# Side-chain substitutions in a minibinder against PatD

The target is PatD, a heterocyst frequency control protein from cyanobacteria. The site considered here is a mostly helical surface where leucines lie among charged and polar side chains.

Target sequence: MAKLSSEQRTIIWELKQRLLDILDEAKSTEFNLLNRFGETDRTIVALDQLTEIAEQAKERFSQLSTLQILIYESQPVATRDLLRLLNEKIAIIQNRVPALERSIEEIKTDWSLS

Starting minibinder, 88 residues: SEEVRRKVRDAARRGRVLAKREGMNVKVAIAEELKKTVREVAPGREQKIALLMADLLGDLPEDNPDIALDAVLEEVARILQAVAEANQ

Here is the predicted structure of the unmutated complex.
Amino acid sequence: MAKLSSEQRTIIWELKQRLLDILDEAKSTEFNLLNRFGETDRTIVALDQLTEIAEQAKERFSQLSTLQILIYESQPVATRDLLRLLNEKIAIIQNRVPALERSIEEIKTDWSLS
Amino acid sequence: SEEVRRKVRDAARRGRVLAKREGMNVKVAIAEELKKTVREVAPGREQKIALLMADLLGDLPEDNPDIALDAVLEEVARILQAVAEANQ
Repeated sequence: MAKLSSEQRTIIWELKQRLLDILDEAKSTEFNLLNRFGETDRTIVALDQLTEIAEQAKERFSQLSTLQILIYESQPVATRDLLRLLNEKIAIIQNRVPALERSIEEIKTDWSLS
Repeated sequence: SEEVRRKVRDAARRGRVLAKREGMNVKVAIAEELKKTVREVAPGREQKIALLMADLLGDLPEDNPDIALDAVLEEVARILQAVAEANQ
């Protein structure tokens, strides 16, 4: 009743895992960039981009987590508006995740990190 | 009611000024100012819902119609109005 469908649960957890993978990859790329090239006027732009990607991944993970908790706290059922908000956030995050993944790959390519 | 609506309109106006000054996406700037108002007015659960609702503005495509903007602003106002009525 105050529950997500099986499909919604699967999508949310898949997105949350991809967001954690993005965070891990952004931080790993940041670490490798610093170790190989140091902090310079050239690398600082890429380092700032990686920081922003990591922050976006954390923020989107937090948004999904908060919505999950609000829905499961709802009694007797989650409101239609709350479920609509969840669906809108899922759609937005689904559209943003590939761009974040691509941005990391572009930085890795530009700096020959993998 | 009227005070809550004024606070929401003031946040939108501040957001438009901020966007022009900083060269930001206007909906992102409005969302940031609206979140400040939400934090001042709403506690606990209502704050979390209103913050997530306000954040939808920043996620909207720039070519999204003004109807979506007005809908989000009205929904936040409704949440804040309910808090104000509960505190009276």

All structures and binding outcomes described here are computed, and none has been measured. Each mutant is made from, and compared with, the best design so far, called the template. The first template is the starting design, which has no reliably predicted position on PatD.

## Mutant 1: R45F, L52N, D55T

Arg45, Leu52 and Asp55, all in binder helix 3 and without assignable contacts, become phenylalanine, asparagine and threonine. The mutant is inferior by the score, and the template stays. It too lacks a dependable placement, so contacts cannot explain the difference.

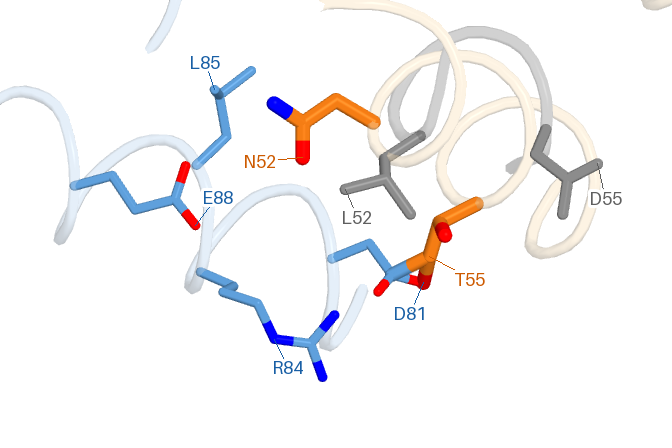
L52N and D55T near target Asp81, Arg84, Leu85 and Glu88, with the template overlaid on the mutant's pose (old side chains gray, new ones orange, target residues blue). The close-ups each come from a single predicted structure, whose polar contacts are dashed; the text counts only contacts that most of the models share.

## Mutant 2: L60I, D66G, A68I

Binder Leu60 in helix 3 becomes isoleucine, while loop residues Asp66 and Ala68 become glycine and isoleucine. None has a known partner on PatD. Computed binding goes down, and the substitutions are dropped. The complex remains too uncertain to suggest a cause.

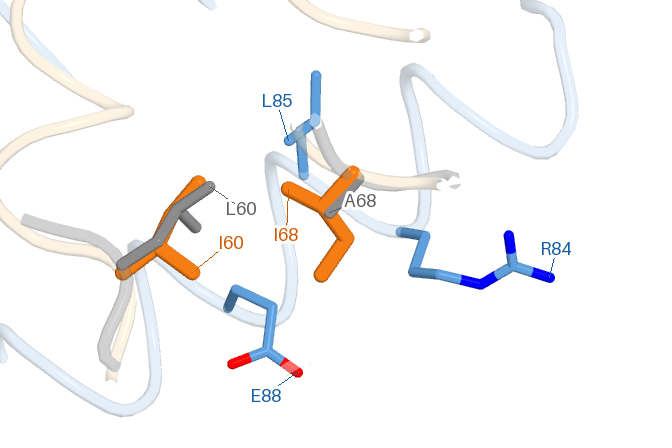
A68I and L60I near target Arg84, Leu85 and Glu88, with the template overlaid on the mutant's pose.

## Mutant 3: D55K, D59V, E75R

Three acidic binder residues with undefined contacts are replaced: Asp55 and Asp59 in helix 3, and Glu75 in helix 4. This mutant underperforms in silico and is set aside. The binder is now considerably more positive, but without a trustworthy pose the effect cannot be traced to any charge pair.

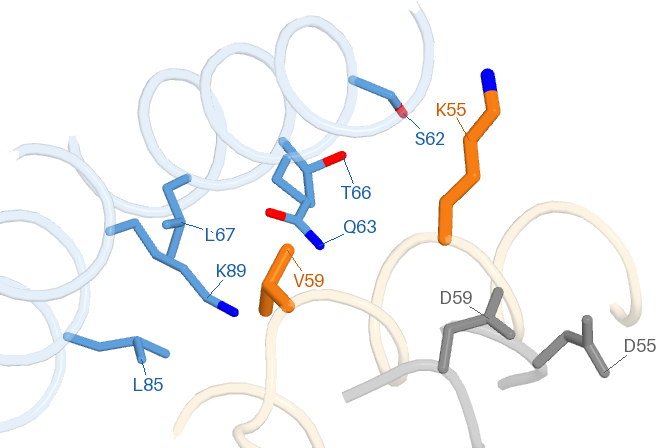
D59V and D55K near target Gln63, Thr66, Leu67, Leu85 and Lys89, with the template overlaid on the mutant's pose.

## Mutant 4: M53K, E62Q, L69E

Met53 and Glu62 in binder helix 3 become lysine and glutamine, and Leu69 in helix 4 becomes glutamate. Their earlier contacts are undefined. Predicted affinity is far higher, and all three substitutions enter the template.

The binder now adopts a well-defined pose, in which Lys53 forms a salt bridge with target Asp81 and rests against target Leu85. Lysine suits such a spot because its hydrocarbon stem can cover a leucine while its charged tip reaches an acid. Binder Gln62 and Glu69 make no lasting target contact, so M53K is a plausible contributor, although this mutant does not isolate it.

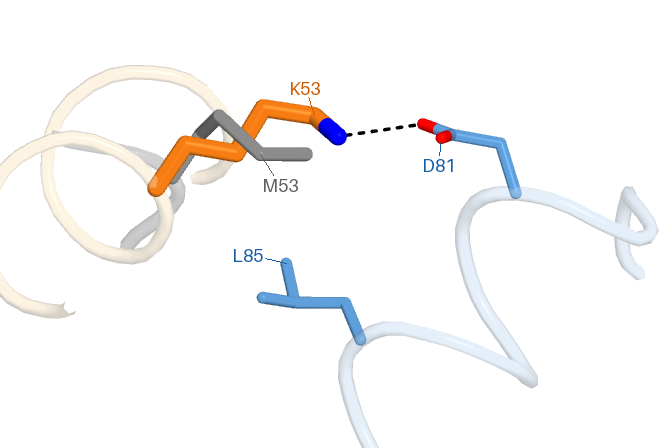
M53K with target Asp81 and Leu85.

## Mutant 5: R45I, I49F, L52A

Three helix 3 residues change. Binder Arg45 lies against target Leu70, hydrogen-bonds to its backbone and to target Ser74, and pairs with target Glu73. Binder Ile49 grazes target Leu70 and Leu85, while binder Leu52 nestles among target Gln63, Leu67 and Leu85.

The combination is predicted to destabilize the complex greatly and is not kept. The binder can no longer be placed reliably. Loss of the arginine's polar network and the leucine's bulk could both matter, as could crowding by phenylalanine.

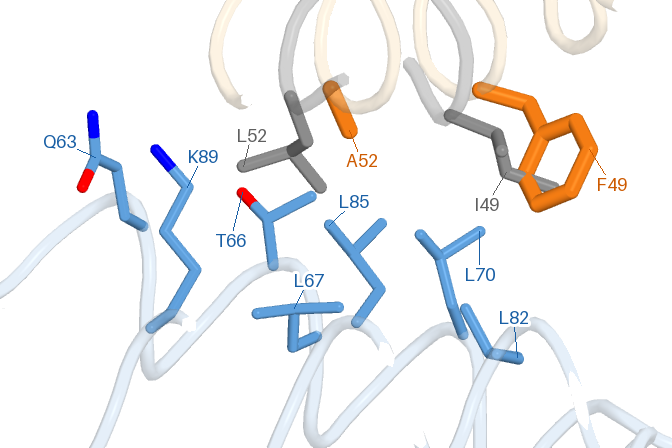
L52A and I49F overlaid on the template's pose, near target Gln63, Leu67, Leu70 and Leu85.

## Mutant 6: K48Q, L52V, E75S

Glutamine replaces binder Lys48, which touches target Thr66, and valine replaces binder Leu52 beside target Leu67 and Leu85. Serine replaces binder Glu75, which sits near the like-charged target Asp81. The result is far inferior by the score, leaving the template unchanged. No clear pose survives. Any relief of charge repulsion is apparently outweighed, perhaps because valine reaches less far than leucine.

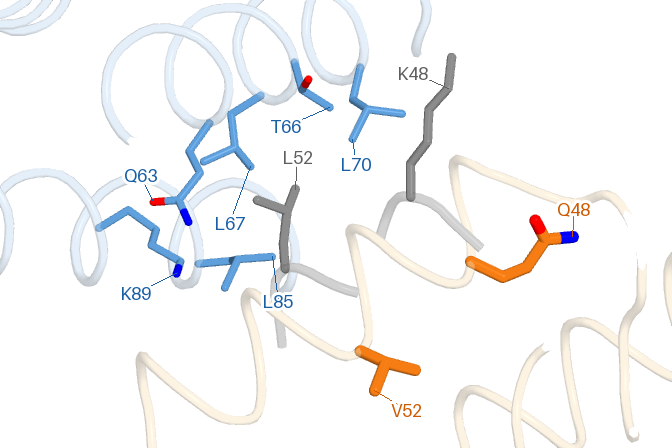
L52V and K48Q overlaid on the template's pose, near target Gln63, Thr66, Leu67 and Leu85.

## Mutant 7: I49V, L52M, L56V

These substitutions keep three helix 3 positions nonpolar. Binder Ile49, Leu52 and Leu56 all border target Leu85, and Leu56 also meets target Glu88 and Lys89. Computed binding falls steeply, and the mutant is discarded.

Binder Val49 keeps its faint contacts, Met52 adds target Thr66 and a backbone hydrogen bond to target Lys89, and Val56 touches only target Lys89 and Ile92. Binder Lys53 switches from target Asp81 to Glu88, binder Lys48 leaves target Thr66, and binder Arg78 approaches the like-charged target Arg84. The pattern suggests that the helix shifts into a poorer fit.

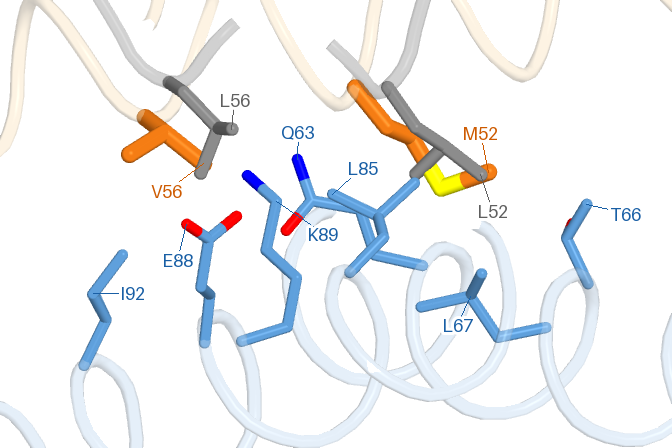
L52M and L56V with target Gln63, Thr66, Leu67, Leu85, Glu88, Lys89 and Ile92.

## Mutant 8: K53A

Binder Lys53, the partner of target Asp81 and Leu85, is trimmed to alanine. Predicted affinity is much lower, so lysine stays. This change alone leaves the pose uncertain, supporting the inference that the salt bridge, the long stem or both help to locate the binder.

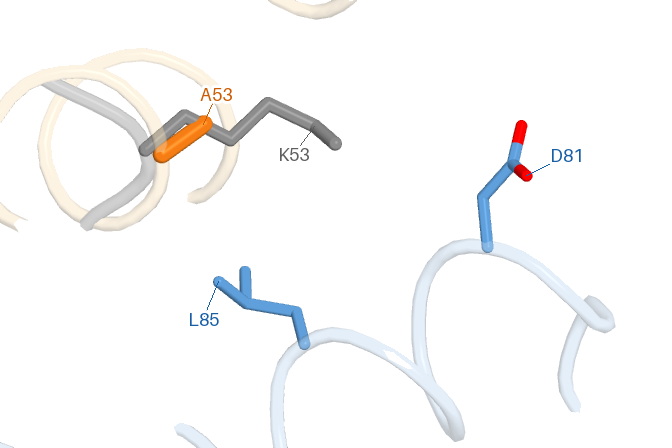
K53A with target Asp81 and Leu85.

## Mutant 9: K53W, D55E, G58Y

Tryptophan replaces binder Lys53 opposite target Asp81. Glutamate replaces binder Asp55, which pairs with target Arg60 and Lys89 and hydrogen-bonds to target Gln63. Tyrosine replaces binder Gly58, which just reaches target Arg96. The mutant underperforms severely in silico and is dropped. Its placement is unresolved. Losing the lysine might suffice, though the longer acid and added rings may also interfere.

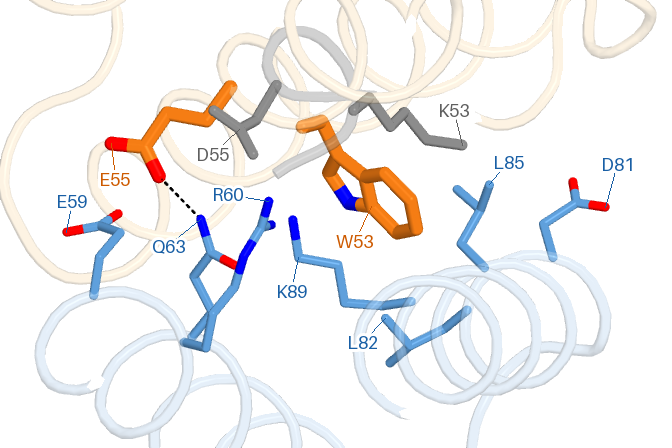
D55E and K53W with target Arg60, Gln63, Asp81, Leu85 and Lys89.

## Mutant 10: L56W

Binder Leu56, lying across target Leu85, Glu88 and Lys89, becomes tryptophan. The substitution is predicted to destabilize the complex and is not retained. Of the three target neighbours, only Glu88 stays in contact, suggesting that the broad, rigid ring cannot settle where leucine does.

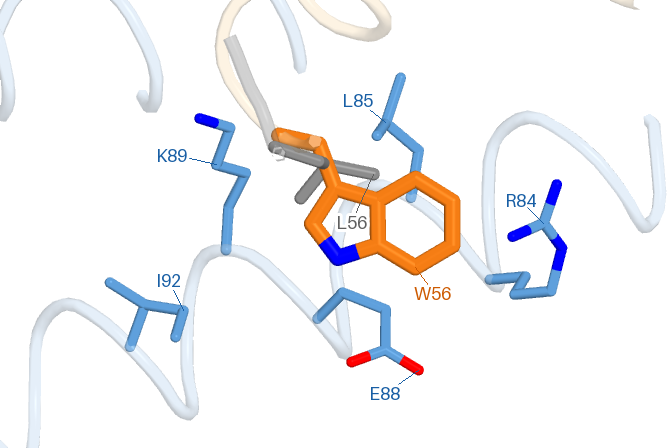
L56W with target Arg84, Leu85, Glu88, Lys89 and Ile92.

## Mutant 11: L56K

The same binder leucine, beside target Leu85, Glu88 and Lys89, becomes lysine. Computed binding goes up, and this mutant becomes the template. Binder Lys56 preserves contact with target Leu85 and forms a salt bridge with target Glu88. As at binder position 53, a flexible stem with a positive tip appears to suit the boundary between nonpolar and acidic surface.

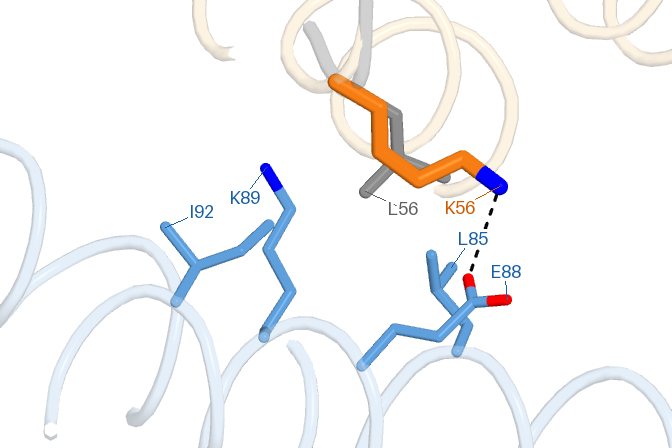
L56K with target Leu85, Glu88, Lys89 and Ile92.

## Mutant 12: L52I

Isoleucine replaces binder Leu52, which in this template contacts target Gln63, Leu67, Leu85 and Lys89 and makes a backbone hydrogen bond to the last. The mutant is far inferior by the score and is set aside. No dependable pose remains. Because the two residues are isomers, shape is the likely cause: isoleucine branches next to the backbone and fills space differently.

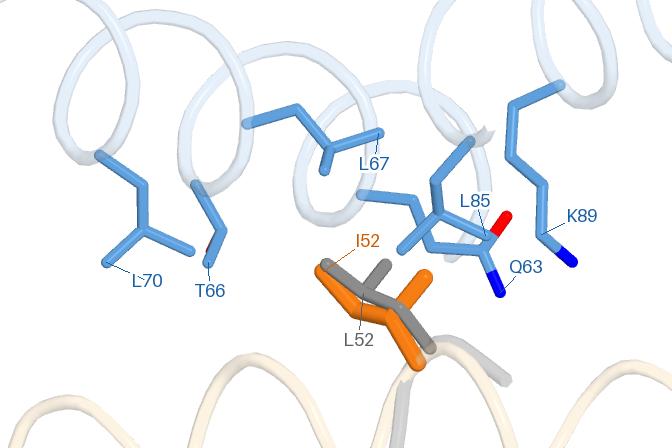
L52I with target Gln63, Thr66, Leu67, Leu70, Leu85 and Lys89.

## Mutant 13: M24I, R45K, K56L

Binder Met24, a loop residue without stable target contact, becomes isoleucine. Binder Arg45, engaged with target Leu70, Glu73 and Ser74, becomes lysine, and binder Lys56, paired with target Glu88, reverts to leucine. Predicted affinity is far lower, and the template stands.

The pose becomes uncertain. Leu56 supports a defined complex in mutant 4, which points to the other two substitutions. R45K is the likelier cause, since lysine keeps the charge but lacks arginine's broad array of hydrogen-bond donors.

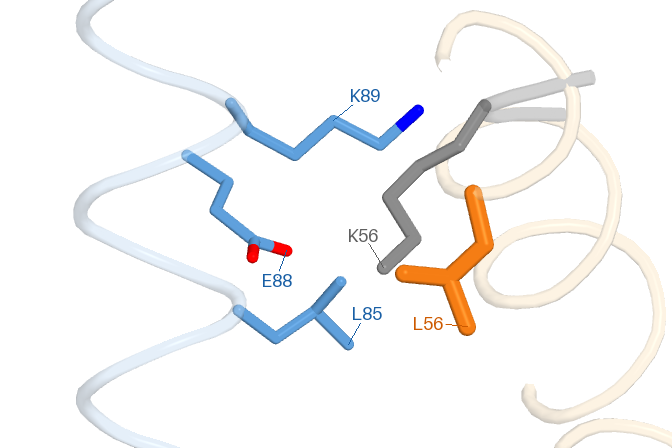
K56L overlaid on the template's pose, near target Leu85, Glu88 and Lys89.

## Mutant 14: L60K

Leu60 in binder helix 3, which has no persistent target contact, becomes lysine. Computed binding drops sharply, and the mutant is not kept. The binder loses its defined placement, an effect that the template's interface contacts do not explain.

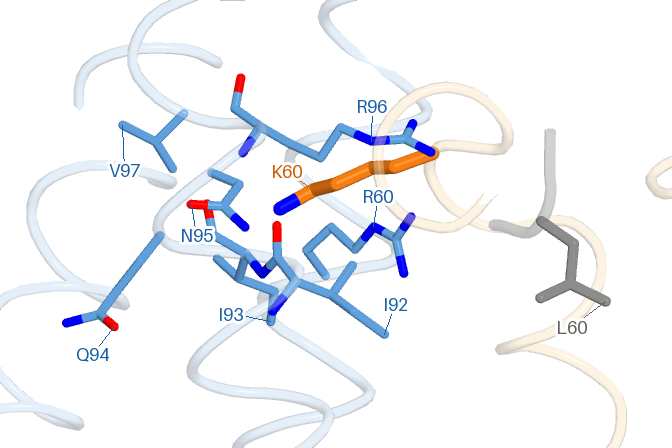
L60K overlaid on the template's pose, with target Arg60, Ile92 and Arg96.

## Mutant 15: R45A, G58A, L73R

Alanine replaces both binder Arg45, the partner of target Leu70, Glu73 and Ser74, and binder Gly58, which skims target Arg96. Leu73 in binder helix 4, without a regular target partner, becomes arginine. The set is predicted to destabilize the complex strongly and is discarded. As with the earlier mutants lacking Arg45, no reliable pose emerges, though none changes that residue alone.

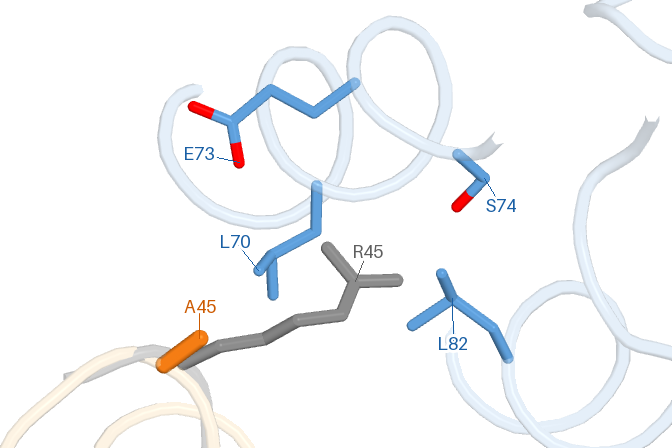
R45A overlaid on the template's pose, near target Leu70, Glu73, Ser74 and Leu82.

## Mutant 16: R5E, K20E, Q62Y

Arg5 and Lys20 in binder helix 1 become glutamates, and Gln62 in helix 3 becomes tyrosine. None consistently touches PatD beforehand. The mutant underperforms by a wide margin in silico, so the template is retained.

Binder Tyr62 leans on target Arg96, while the new glutamates find no target partner. Target Lys89 gains a salt bridge with binder Asp59 and loses its hydrogen bond to the backbone of binder Leu52. These changes do not readily explain so large a decline. The charge reversals might instead disturb the binder itself.

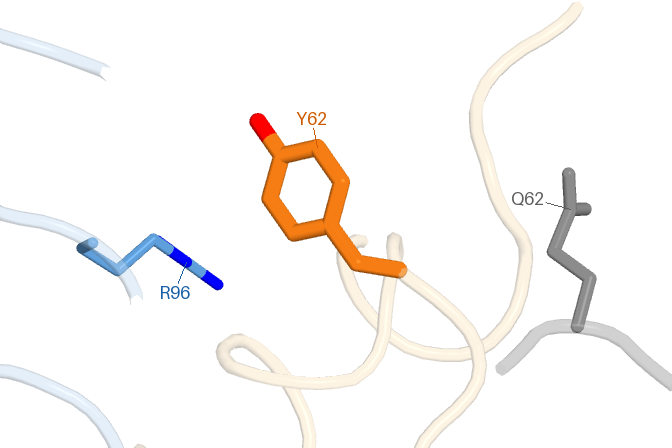
Q62Y near target Arg96, with the template overlaid on the mutant's pose.

## Mutant 17: K56L, L60K, P61A

Binder Lys56, in contact with target Leu85 and Glu88, returns to leucine. Leu60 and Pro61 in binder helix 3, neither with a lasting target contact, become lysine and alanine. This mutant outperforms the template in silico and replaces it.

Binder Leu56 again covers target Leu85, Glu88 and Lys89, and binder Lys60 takes over the salt bridge with target Glu88. Binder Asp59 and Asp63 gain salt bridges with target Lys89 and Arg96, respectively, while binder Leu52 loses its backbone hydrogen bond. Since L60K alone scores poorly, its effect depends on its neighbours. Removing proline may regularize the helix, and removing Lys56 may free target Glu88 for the new lysine, but these contributions are not separated.

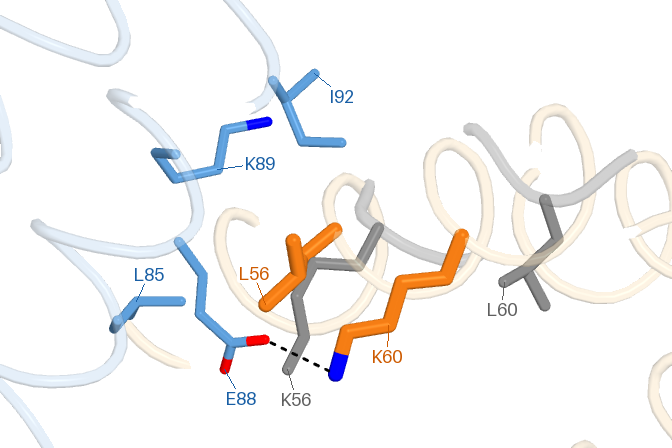
K56L and L60K with target Leu85, Glu88, Lys89 and Ile92.

## Mutant 18: L52M, K53F, K60E

Methionine replaces binder Leu52 amid target Gln63, Leu67 and Leu85. Binder Lys53 and Lys60, paired with target Asp81 and Glu88, become phenylalanine and glutamate. Predicted affinity is much lower, and nothing is carried forward.

Binder Met52 adds contact with target Thr66 as binder Lys48 loses it. Binder Phe53 still touches target Leu85, but binder Glu60 has no partner, and binder Glu75 now sits near target Asp81. Losing both salt bridges and bringing acid toward acid probably accounts for much of the decline.

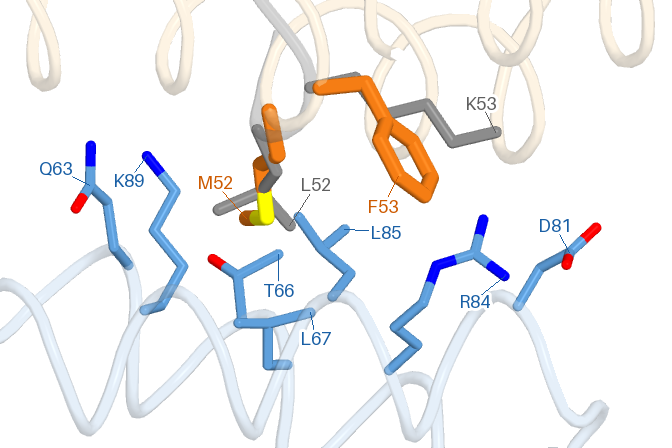
L52M and K53F with target Gln63, Thr66, Leu67, Asp81 and Leu85.

## Mutant 19: L52D

Binder Leu52, set against target Gln63, Leu67 and Leu85, becomes aspartate. Computed binding goes down steeply, and leucine is retained. Binder Asp52 reaches only target Leu85, and binder Ile49 and Leu56 lose contact with target Leu70 and Lys89, respectively. A short, charged side chain is probably costly to bury among leucines.

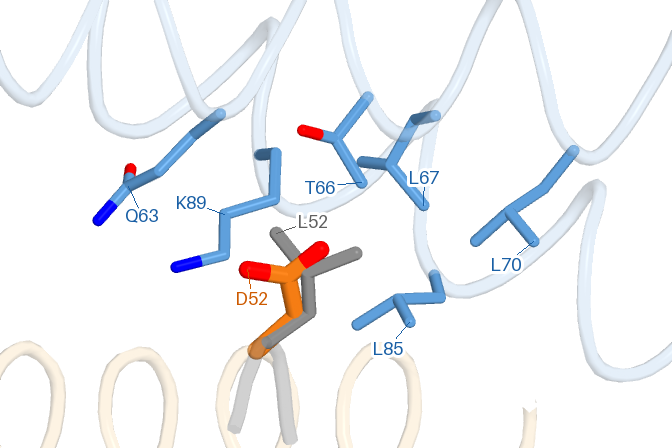
L52D with target Gln63, Thr66, Leu67, Leu70, Leu85 and Lys89.

## The resulting design and what the predictions favor

The best design is mutant 17, which is far superior to the start by the score and has a confidently predicted interface. It carries M53K, L60K, P61A, E62Q and L69E.

Final sequence: SEEVRRKVRDAARRGRVLAKREGMNVKVAIAEELKKTVREVAPGREQKIALLKADLLGDKAQDNPDIAEDAVLEEVARILQAVAEANQ

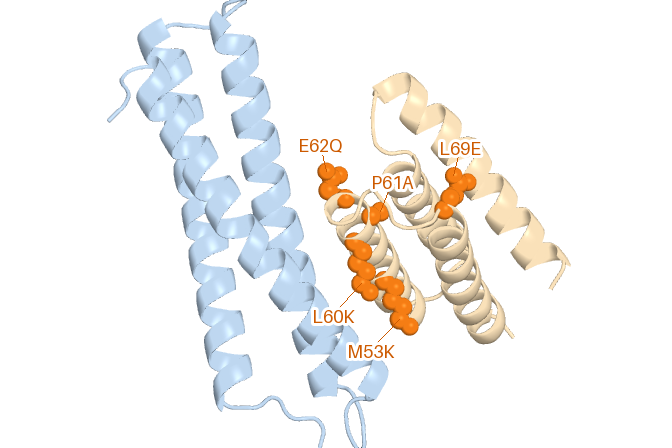
The whole final complex, with PatD pale blue, the binder pale orange and side chains that differ from the start as orange spheres.

The predictions favor an interface carried by binder helix 3, with a nonpolar centre flanked by matched charges. At the centre, binder Leu52 meets target Gln63, Leu67 and Leu85, supported by binder Ile49 on target Leu70 and binder Lys48 on target Thr66. Binder position 56 accepts leucine or lysine, both of which reach target Leu85.

The target's acids are best met by long, positive side chains: binder Arg45 for target Glu73, binder Lys53 for target Asp81, and a lysine for target Glu88. That lysine can sit at binder position 56, or at 60 when accompanied by Leu56 and Ala61. Binder Asp55, Asp59 and Asp63 face the basic patch of target Arg60, Lys89 and Arg96, although none is tested alone.

The predictions argue against isoleucine or aspartate at binder position 52, alanine at 53, tryptophan at 56, and Lys60 added alongside Lys56 and Pro61. Combined substitutions also caution against replacing Arg45, using other nonpolar residues at 52, or trading the lysines for aromatic or acidic side chains.